The target was a DUF385 domain-containing protein from Cellulomonas, possibly just one domain of it. The site lay along a largely hydrophobic helical stretch near its amino terminus, next to some strands and loops.

The target sequence: MTSRRNALVLAVVRSPAHRILGRVRELRYTGPRSGADVRLPVEMVEHGDALVVLVGRATTKRWWRAFREPWPVVVTTGRRERHGIGQVLTADDPRRAAAAAAYQAVSPARVGPDDVLVLITPS

The starting design, a 64-residue minibinder with two helices and a tail: DKSEEEKERKFEQIEKRIRRLIAKIAKKKENPSEDSRAELAKLEQELKEALAELYEFINFFEEQ

A model of the two together, with the target as the first chain:
């Protein structure tokens, strides 16, 4: 059910109707340990030429662990692809405060020190 | 189990509806006409409704 739901949401994201899902985009990458082709719908916020992701319920999810080290991704909305490098911003990363502020400027979510933020920079 | 079969049937109905709407919207955007704007707005509203139904059915926010 969950993977079928994600596939259906991604079909909308990659279609000409993608705007009705707001800031949701396709995050795609190769699993660094498994080699699997991973695709998931993720809300992303613009921050300069980068994208910011707040991982909801991060302790129940495994996908963001791929980005403990910088890792290549492709972000797709409609037919537009953006190649980037995804990386978790740890609490001591100097970029974290600005990324969190950018996210909070357009979302009601509040970013705490234990929340997982992923920064996607252009590659 | 009848409950699991009904959930599966409902999901398939929602899935077929969403995929059909995507295809119709794509076709209208490829072949625009004078009436295309109104038809696109109607189709996009129907797609919003289908996605809301999907969310309610699967509790989409808890998975994101």
């Amino acid at each position: 059910m969950t993977s079928r739901r994600n596939a259906l949401v991604l079909a909308v994201v990659r279609s000409p109707a993608h705007r009705i899902l707001g800031r949701v985009r396709e995050l795609r990458y190769t699993g660094p340990r498994s080699g699997a082709d991973v695709r998931l719908p993720v809300e992303m916020v613009e921050h300069g030429d980068a994208l910011v992701v707040l991982v909801g319920r991060a302790t129940t999810k495994r996908w963001w662990r791929a980005f403990r080290e910088p890792w290549p991704v492709v972000v797709t909305t409609g037919r537009r692809e953006r190649h980037g490098i995804g990386q978790v911003l740890t609490a001591d990363d100097p970029r974290r405060a600005a990324a969190a502020a950018a996210y909070q400027a357009v979302s009601p979510a509040r970013v705490g020190p234990d929340d997982v933020l992923v920064l996607i920079t252009p590659s | 189990d009848k409950s699991e079969e009904e959930k599966e049937r409902k999901f398939e109905q929602i899935e077929k509806r969403i995929r059909r709407l995507i295809a119709k919207i794509a076709k209208k955007k490829e072949n625009p006409s004078e009436d295309s704007r109104a038809e696109l707005a109607k189709l996009e509203q129907e797609l919003k409704e289908a996605l809301a139904e999907l969310y309610e059915f699967i509790n989409f926010f808890e998975e994101q």

Nothing was measured in a lab: every structure came from a prediction model, and every effect was judged from its assessment of the interface.

At the start, the binder's first helix ran along the target from Met1 to Ala17, with its Glu8 and Glu15 forming salt bridges to the target's Arg4. Its second helix lay against the target's Arg5, Leu8, Val12, Ile20 and Leu21.

We began in the binder's tail with Phe61Pro and Glu63Asn, and predicted binding went up. Neither old residue had a steady contact, nor did the new proline. Asn63, however, rested on the target's Leu40 and made hydrogen bonds involving the backbone to its Pro41 and Trp63, while the binder's Gln64 reached the target's Val42 and Glu43. A stiffer, less acidic tail may have settled more easily, though the credit could not be divided. Both substitutions were carried forward.

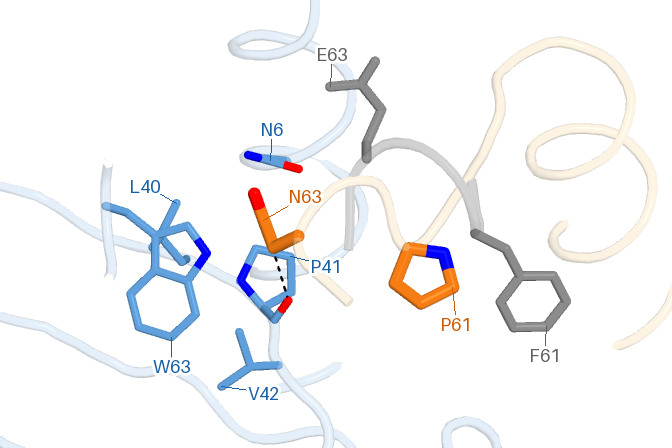
Phe61Pro and Glu63Asn near the target's Leu40, Pro41 and Trp63, with old side chains in gray, new ones in orange and target residues in blue. Only one of the repeated predictions is pictured each time, with dashes for its possible hydrogen bonds; the text goes by what most predictions agree on, which may be fewer bonds.

Once Phe11Tyr and Glu44Val were made, one in each helix, the binder was expected to grip far more loosely than the running best. Phe11 had lain against the target's Arg4 and Arg5; tyrosine hydrogen-bonded to the Arg4 backbone and touched Leu8, but left Arg5. Val44 touched the target's Ile20 as glutamate had, and the binder's Leu51 lost the target's Leu21. These modest shifts hardly explained so large a fall.

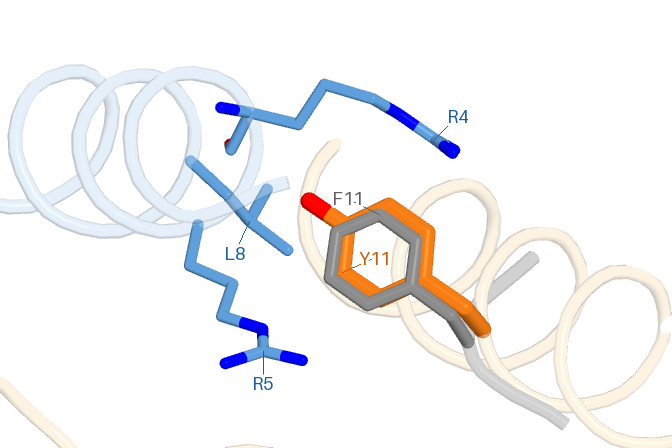
Phe11Tyr with the target's Arg4, Arg5 and Leu8.

Following Glu44Arg and Gln64Glu, computed affinity decreased sharply. The binder's Glu44 had touched the target's Ile20, and its terminal Gln64 had hydrogen-bonded to the backbone of the target's Glu43. The model could not place this variant reliably, so there were no new contacts to read. An acid beside Glu43 might have been repelled, but the charge reversal at 44 could also have been responsible.

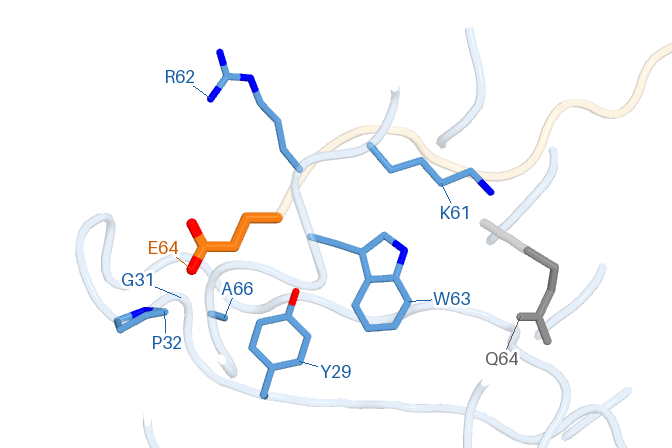
Gln64Glu, laid onto the earlier design's pose, near the target's Lys61, Arg62 and Trp63.

Next came Ile22Val with Phe60Trp, whose predicted binding was on par with that of the running best. In the first helix, Ile22 had sat on the target's Ala11 and Val12, whereas the shorter valine only grazed Val12 and Ser15. In the tail, Phe60 had touched the target's Val9 and Pro41, and tryptophan found no lasting partner. Those contacts seemed dispensable at this stage, but the variant brought no gain and was set aside.

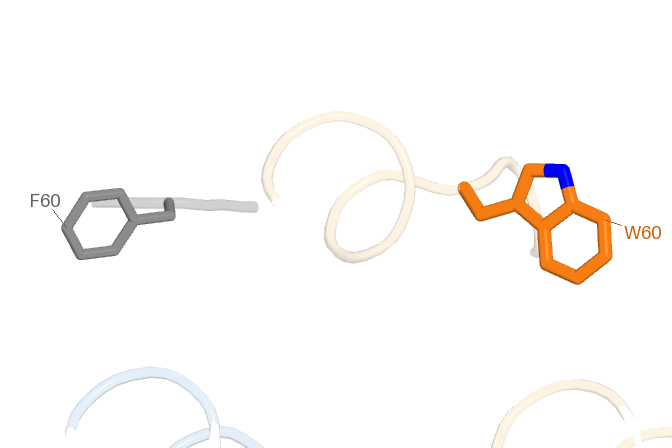
Phe60Trp, with no target residue close enough to be drawn.

Leu47Arg with Glu62Asp appeared to leave modelled affinity much lower. Leu47, in the binder's second helix, had covered the target's Ile20, and Glu62 in the tail had formed a salt bridge with the target's Arg5. No trustworthy arrangement of the complex emerged. Arginine may have put a charge against a greasy surface, or the shorter aspartate may have fallen short of Arg5.

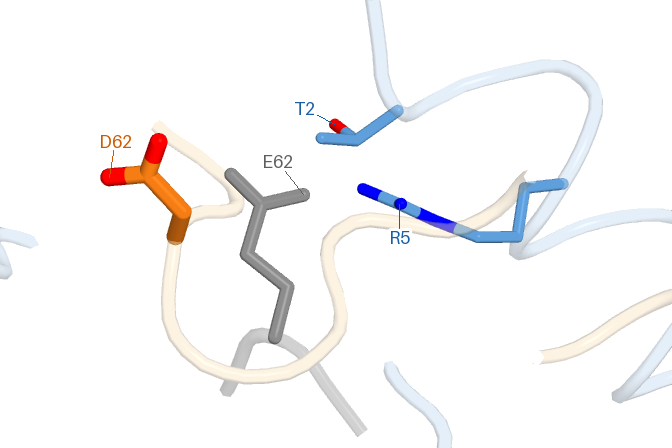
Leu47Arg's companion substitution Glu62Asp, laid onto the earlier design's pose, with the target's Thr2 and Arg5.

With Leu51Met and Tyr55Phe, both in the second helix, predicted binding went up. Leu51 had touched the target's Val12 and Leu21, and the longer, flexible methionine kept these and added Val9. Tyr55 had made no stable contact, but phenylalanine, lacking the hydroxyl, settled on the target's Val9 and Leu21. Together they probably covered this hydrophobic patch better, even as the binder's Gln64 let go of the target's Val42 and Glu43. This became the running best.

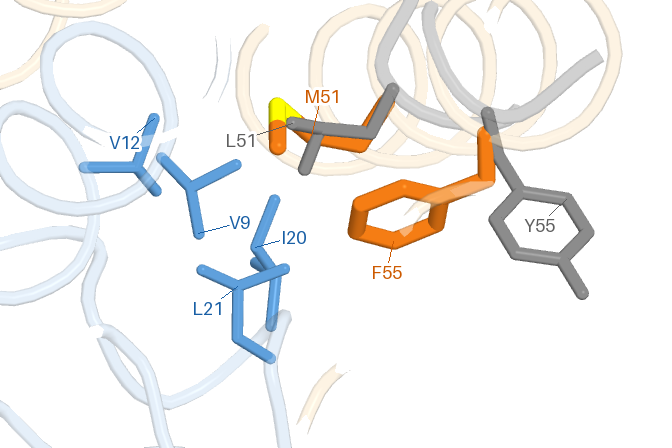
Leu51Met and Tyr55Phe with the target's Val9, Val12, Ile20 and Leu21.

After Ile58Met and Asn63Glu, the binder was expected to hold on about as tightly as before. Ile58, at the end of the second helix, had leaned on the target's Arg5; methionine did too, adding a backbone hydrogen bond there and reaching Met1. Asn63 by now had no steady partner, while glutamate formed a salt bridge with the target's Arg5 and a hydrogen bond with Thr2. Such exposed polar contacts may do little more than replace water. Neither substitution was kept.

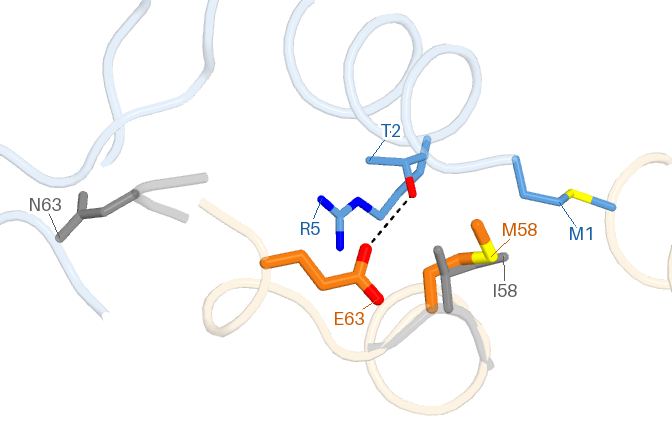
Asn63Glu and Ile58Met with the target's Met1, Thr2 and Arg5.

Computed affinity following Leu47Gln and Gln64Glu decreased steeply. Glutamine at 47 still touched the target's Ile20, but brought a polar amide where leucine had offered hydrocarbon. Gln64 had made a backbone hydrogen bond to the target's Lys61, whereas Glu64 sat close to the like charge of the target's Glu43. Both positions had figured in earlier losses, yet neither had been changed alone.

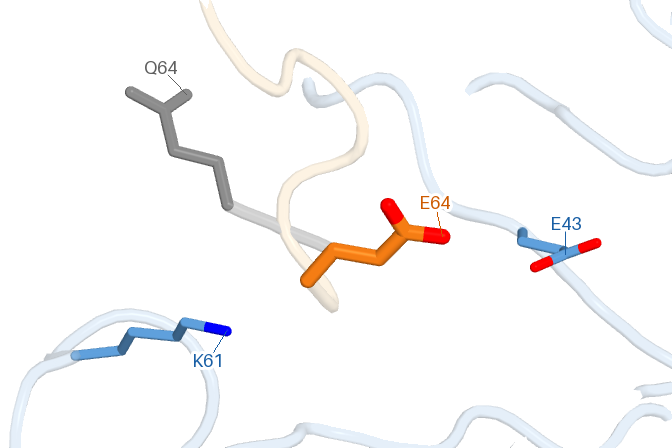
Gln64Glu with the target's Glu43 and Lys61.

Then we had Phe11Leu by itself, and its predicted binding was weaker than that of the running best. The ring had spanned the target's Arg4 and Arg5, while leucine reached only Arg5. A broad aromatic face can lie along arginine side chains, and the smaller leucine presumably covered too little of them.

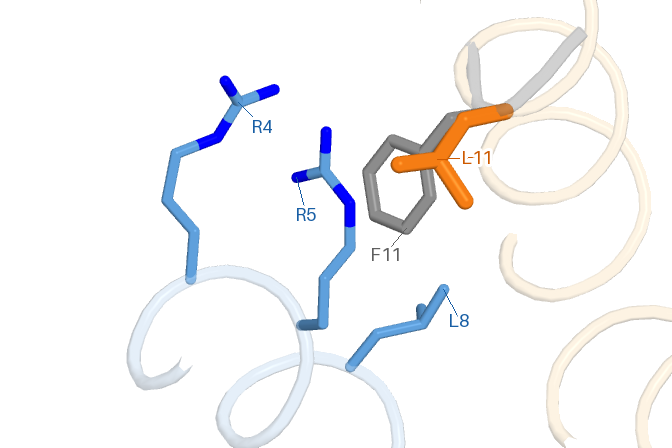
Phe11Leu with the target's Arg4, Arg5 and Leu8.

It seemed that Ile22Leu, also alone, left modelled affinity higher. Leucine touched the same target residues as isoleucine, Ala11 and Val12, so the local contacts did not explain the gain. Leucine favors helices and branches farther from the backbone, which may have improved the fit. Elsewhere, the binder's Phe60 picked up the target's Val24, and its Ala26 lost the target's Pro16. Leu22 was carried forward.

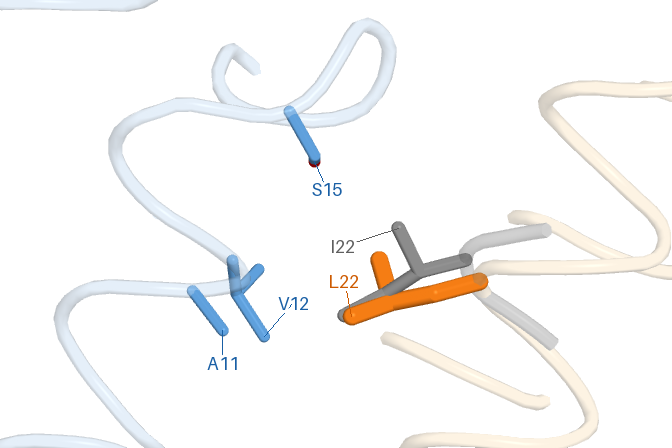
Ile22Leu with the target's Ala11, Val12 and Ser15.

With Phe57Leu, predicted binding stayed put. This residue, late in the second helix, had only brushed the target's Arg5, and leucine made no consistent contact. The ring apparently contributed little, and the running best stood.

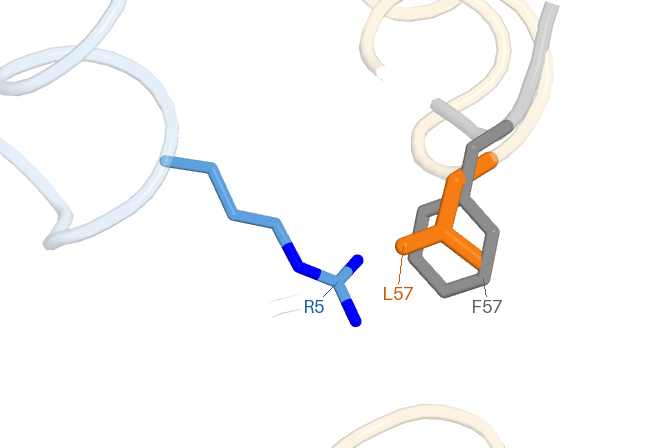
Phe57Leu with the target's Arg5.

Once Pro61Arg was made in the tail, the expected grip was about as tight as that of the running best. Proline had rested against the target's Glu43, and arginine formed a salt bridge with it. Meanwhile the binder's Gln64 traded the target's Asn6 and Pro41 for the Glu43 backbone. The tail seemed to have exchanged one adequate arrangement for another, and proline stayed.

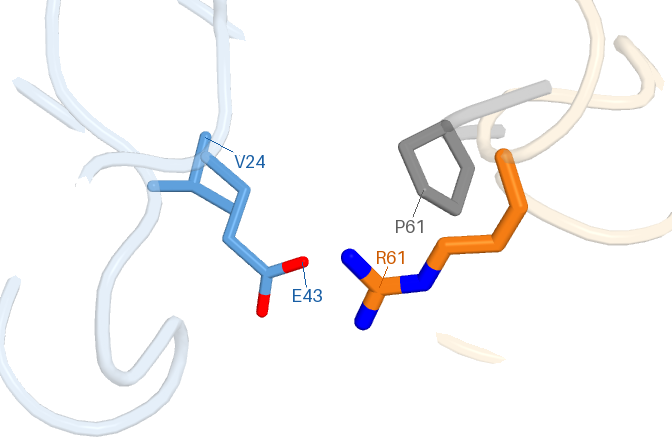
Pro61Arg with the target's Val24 and Glu43.

Following Leu47Ile and Ile58Thr, computed affinity decreased. Ile47 kept the target's Ile20 and added Val12, while Thr58 kept Arg5 and added Met1. But the binder's Ile25 lost the target's Ala17, its Lys29 lost a hydrogen bond to the Pro16 backbone, and its Phe60 lost Val24. Small changes in the second helix may have unseated the far end of the first.

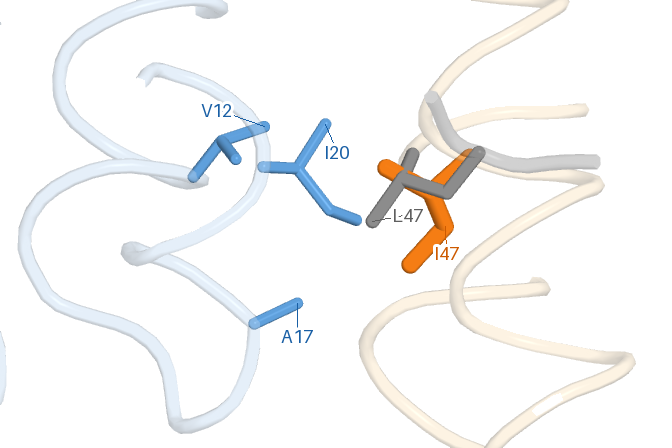
Leu47Ile with the target's Val12, Ala17 and Ile20.

For the Lys48Leu and Pro61Glu variant, predicted binding was far weaker than that of the running best. Lys48, in the second helix, had lain against the target's Ile20, which leucine scarcely reached. Glu61 gave up proline's contact with the target's Glu43 and only skimmed its Lys61, while the binder's Gln64 lost the target's Asn6 and Pro41. Since arginine had been tolerated at 61, an acid near Glu43 was a plausible cause, though the loss of lysine could not be excluded.

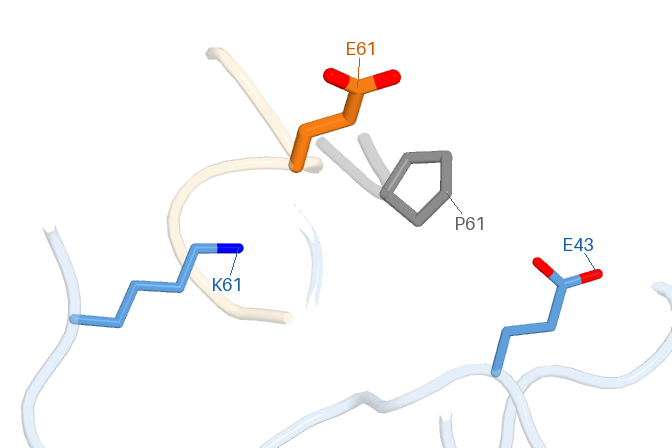
Pro61Glu with the target's Glu43 and Lys61.

Phe11Trp appeared to leave modelled affinity where it was. Phenylalanine at this point touched the target's Met1, Arg4, Arg5 and Leu8, and tryptophan kept all but Met1, although the binder's Glu15 lost its salt bridge to Arg4. Unlike leucine, the larger ring still spanned both arginines, which may be why it served as well. Phe11 remained.

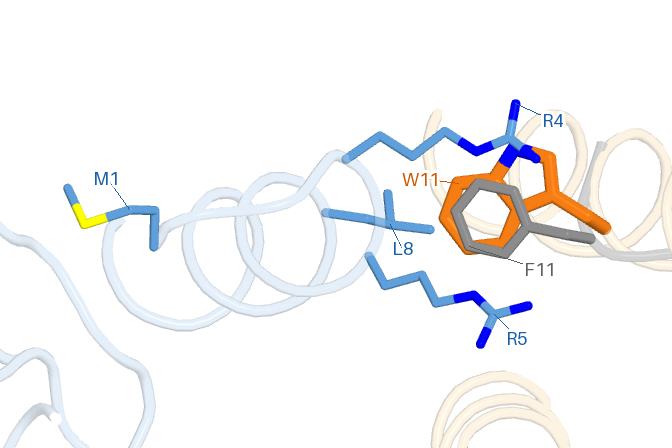
Phe11Trp with the target's Met1, Arg4, Arg5 and Leu8.

With Ile25Trp and Ile58Asp, predicted binding went down. Tryptophan, in the first helix, added the target's Pro16 to isoleucine's contact with Ala17, and Asp58 added a salt bridge and a backbone hydrogen bond to the target's Arg5. Yet the binder's Lys29 again lost the Pro16 backbone, its Phe60 lost Val24, and its Phe11 left Leu8. The bulky ring may have crowded the loop, or position 58 may have needed a hydrophobic side chain.

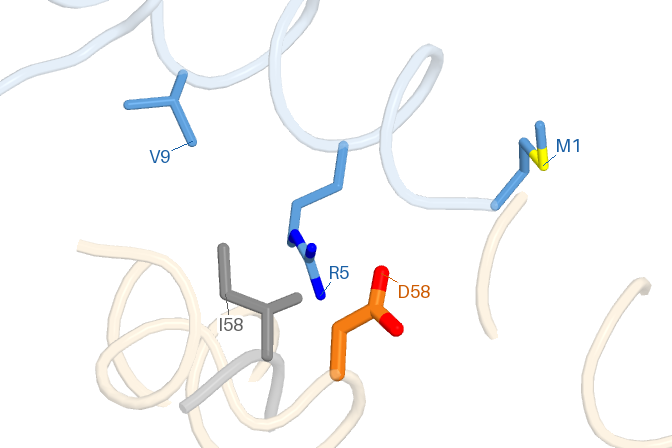
Ile58Asp with the target's Met1, Arg5 and Val9.

After Phe11Glu and Met51Phe, the binder was expected to grip far more loosely than the running best. Glu11 replaced the ring's broad contact with a salt bridge to the target's Arg5. Phe51 kept methionine's partners and added the target's Ile20, but the whole binder shifted: its Glu8 lost Arg4, its Leu54 lost Leu8, and its Phe55 lost Val9. Removing the ring at 11 probably hurt, as it had with leucine, and a rigid ring at 51 may have added to the displacement.

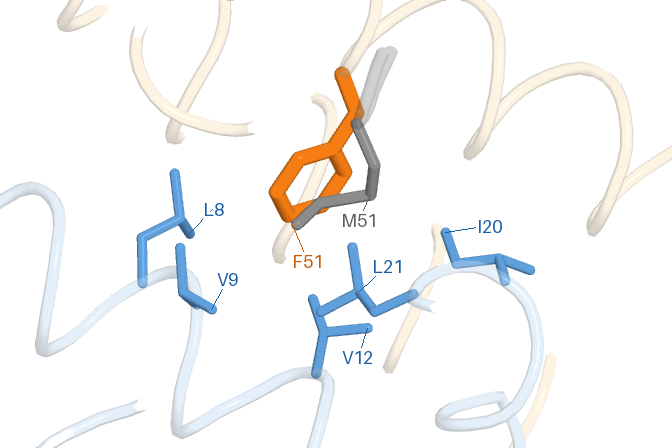
Met51Phe with the target's Leu8, Val9, Val12, Ile20 and Leu21.

The best design overall was therefore the Ile22Leu variant, which also carried Leu51Met, Tyr55Phe, Phe61Pro and Glu63Asn. It was predicted to bind far better than the start, with a confidently modelled interface.

Its sequence: DKSEEEKERKFEQIEKRIRRLLAKIAKKKENPSEDSRAELAKLEQELKEAMAELFEFINFPENQ

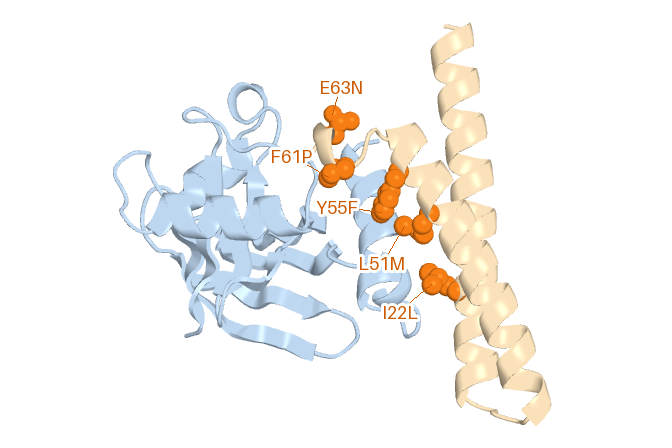
The final complex, with the target in pale blue, the binder in pale orange and side chains that differ from the start as orange spheres.

So what did this target want? The predictions favored hydrophobic cover along its helical face: binder Leu22 on the target's Ala11 and Val12, and Met51 with Phe55 over Val9, Val12 and Leu21. At binder position 11 they favored phenylalanine or tryptophan across the target's Arg4 and Arg5, with the binder's Glu8 and Glu15 pairing with Arg4 in the final design. On evidence from paired substitutions only, they also favored keeping Leu47 and Lys48 against the target's Ile20, and isoleucine or methionine at 58 against its Arg5.

The predictions argued against giving up the ring at 11 and, less certainly, against polar residues at 47 or 58 and acids at 61 or 64 near the target's Glu43. Position 57 and much of the tail were more forgiving, but no variant that added a salt bridge through a new side chain improved predicted binding.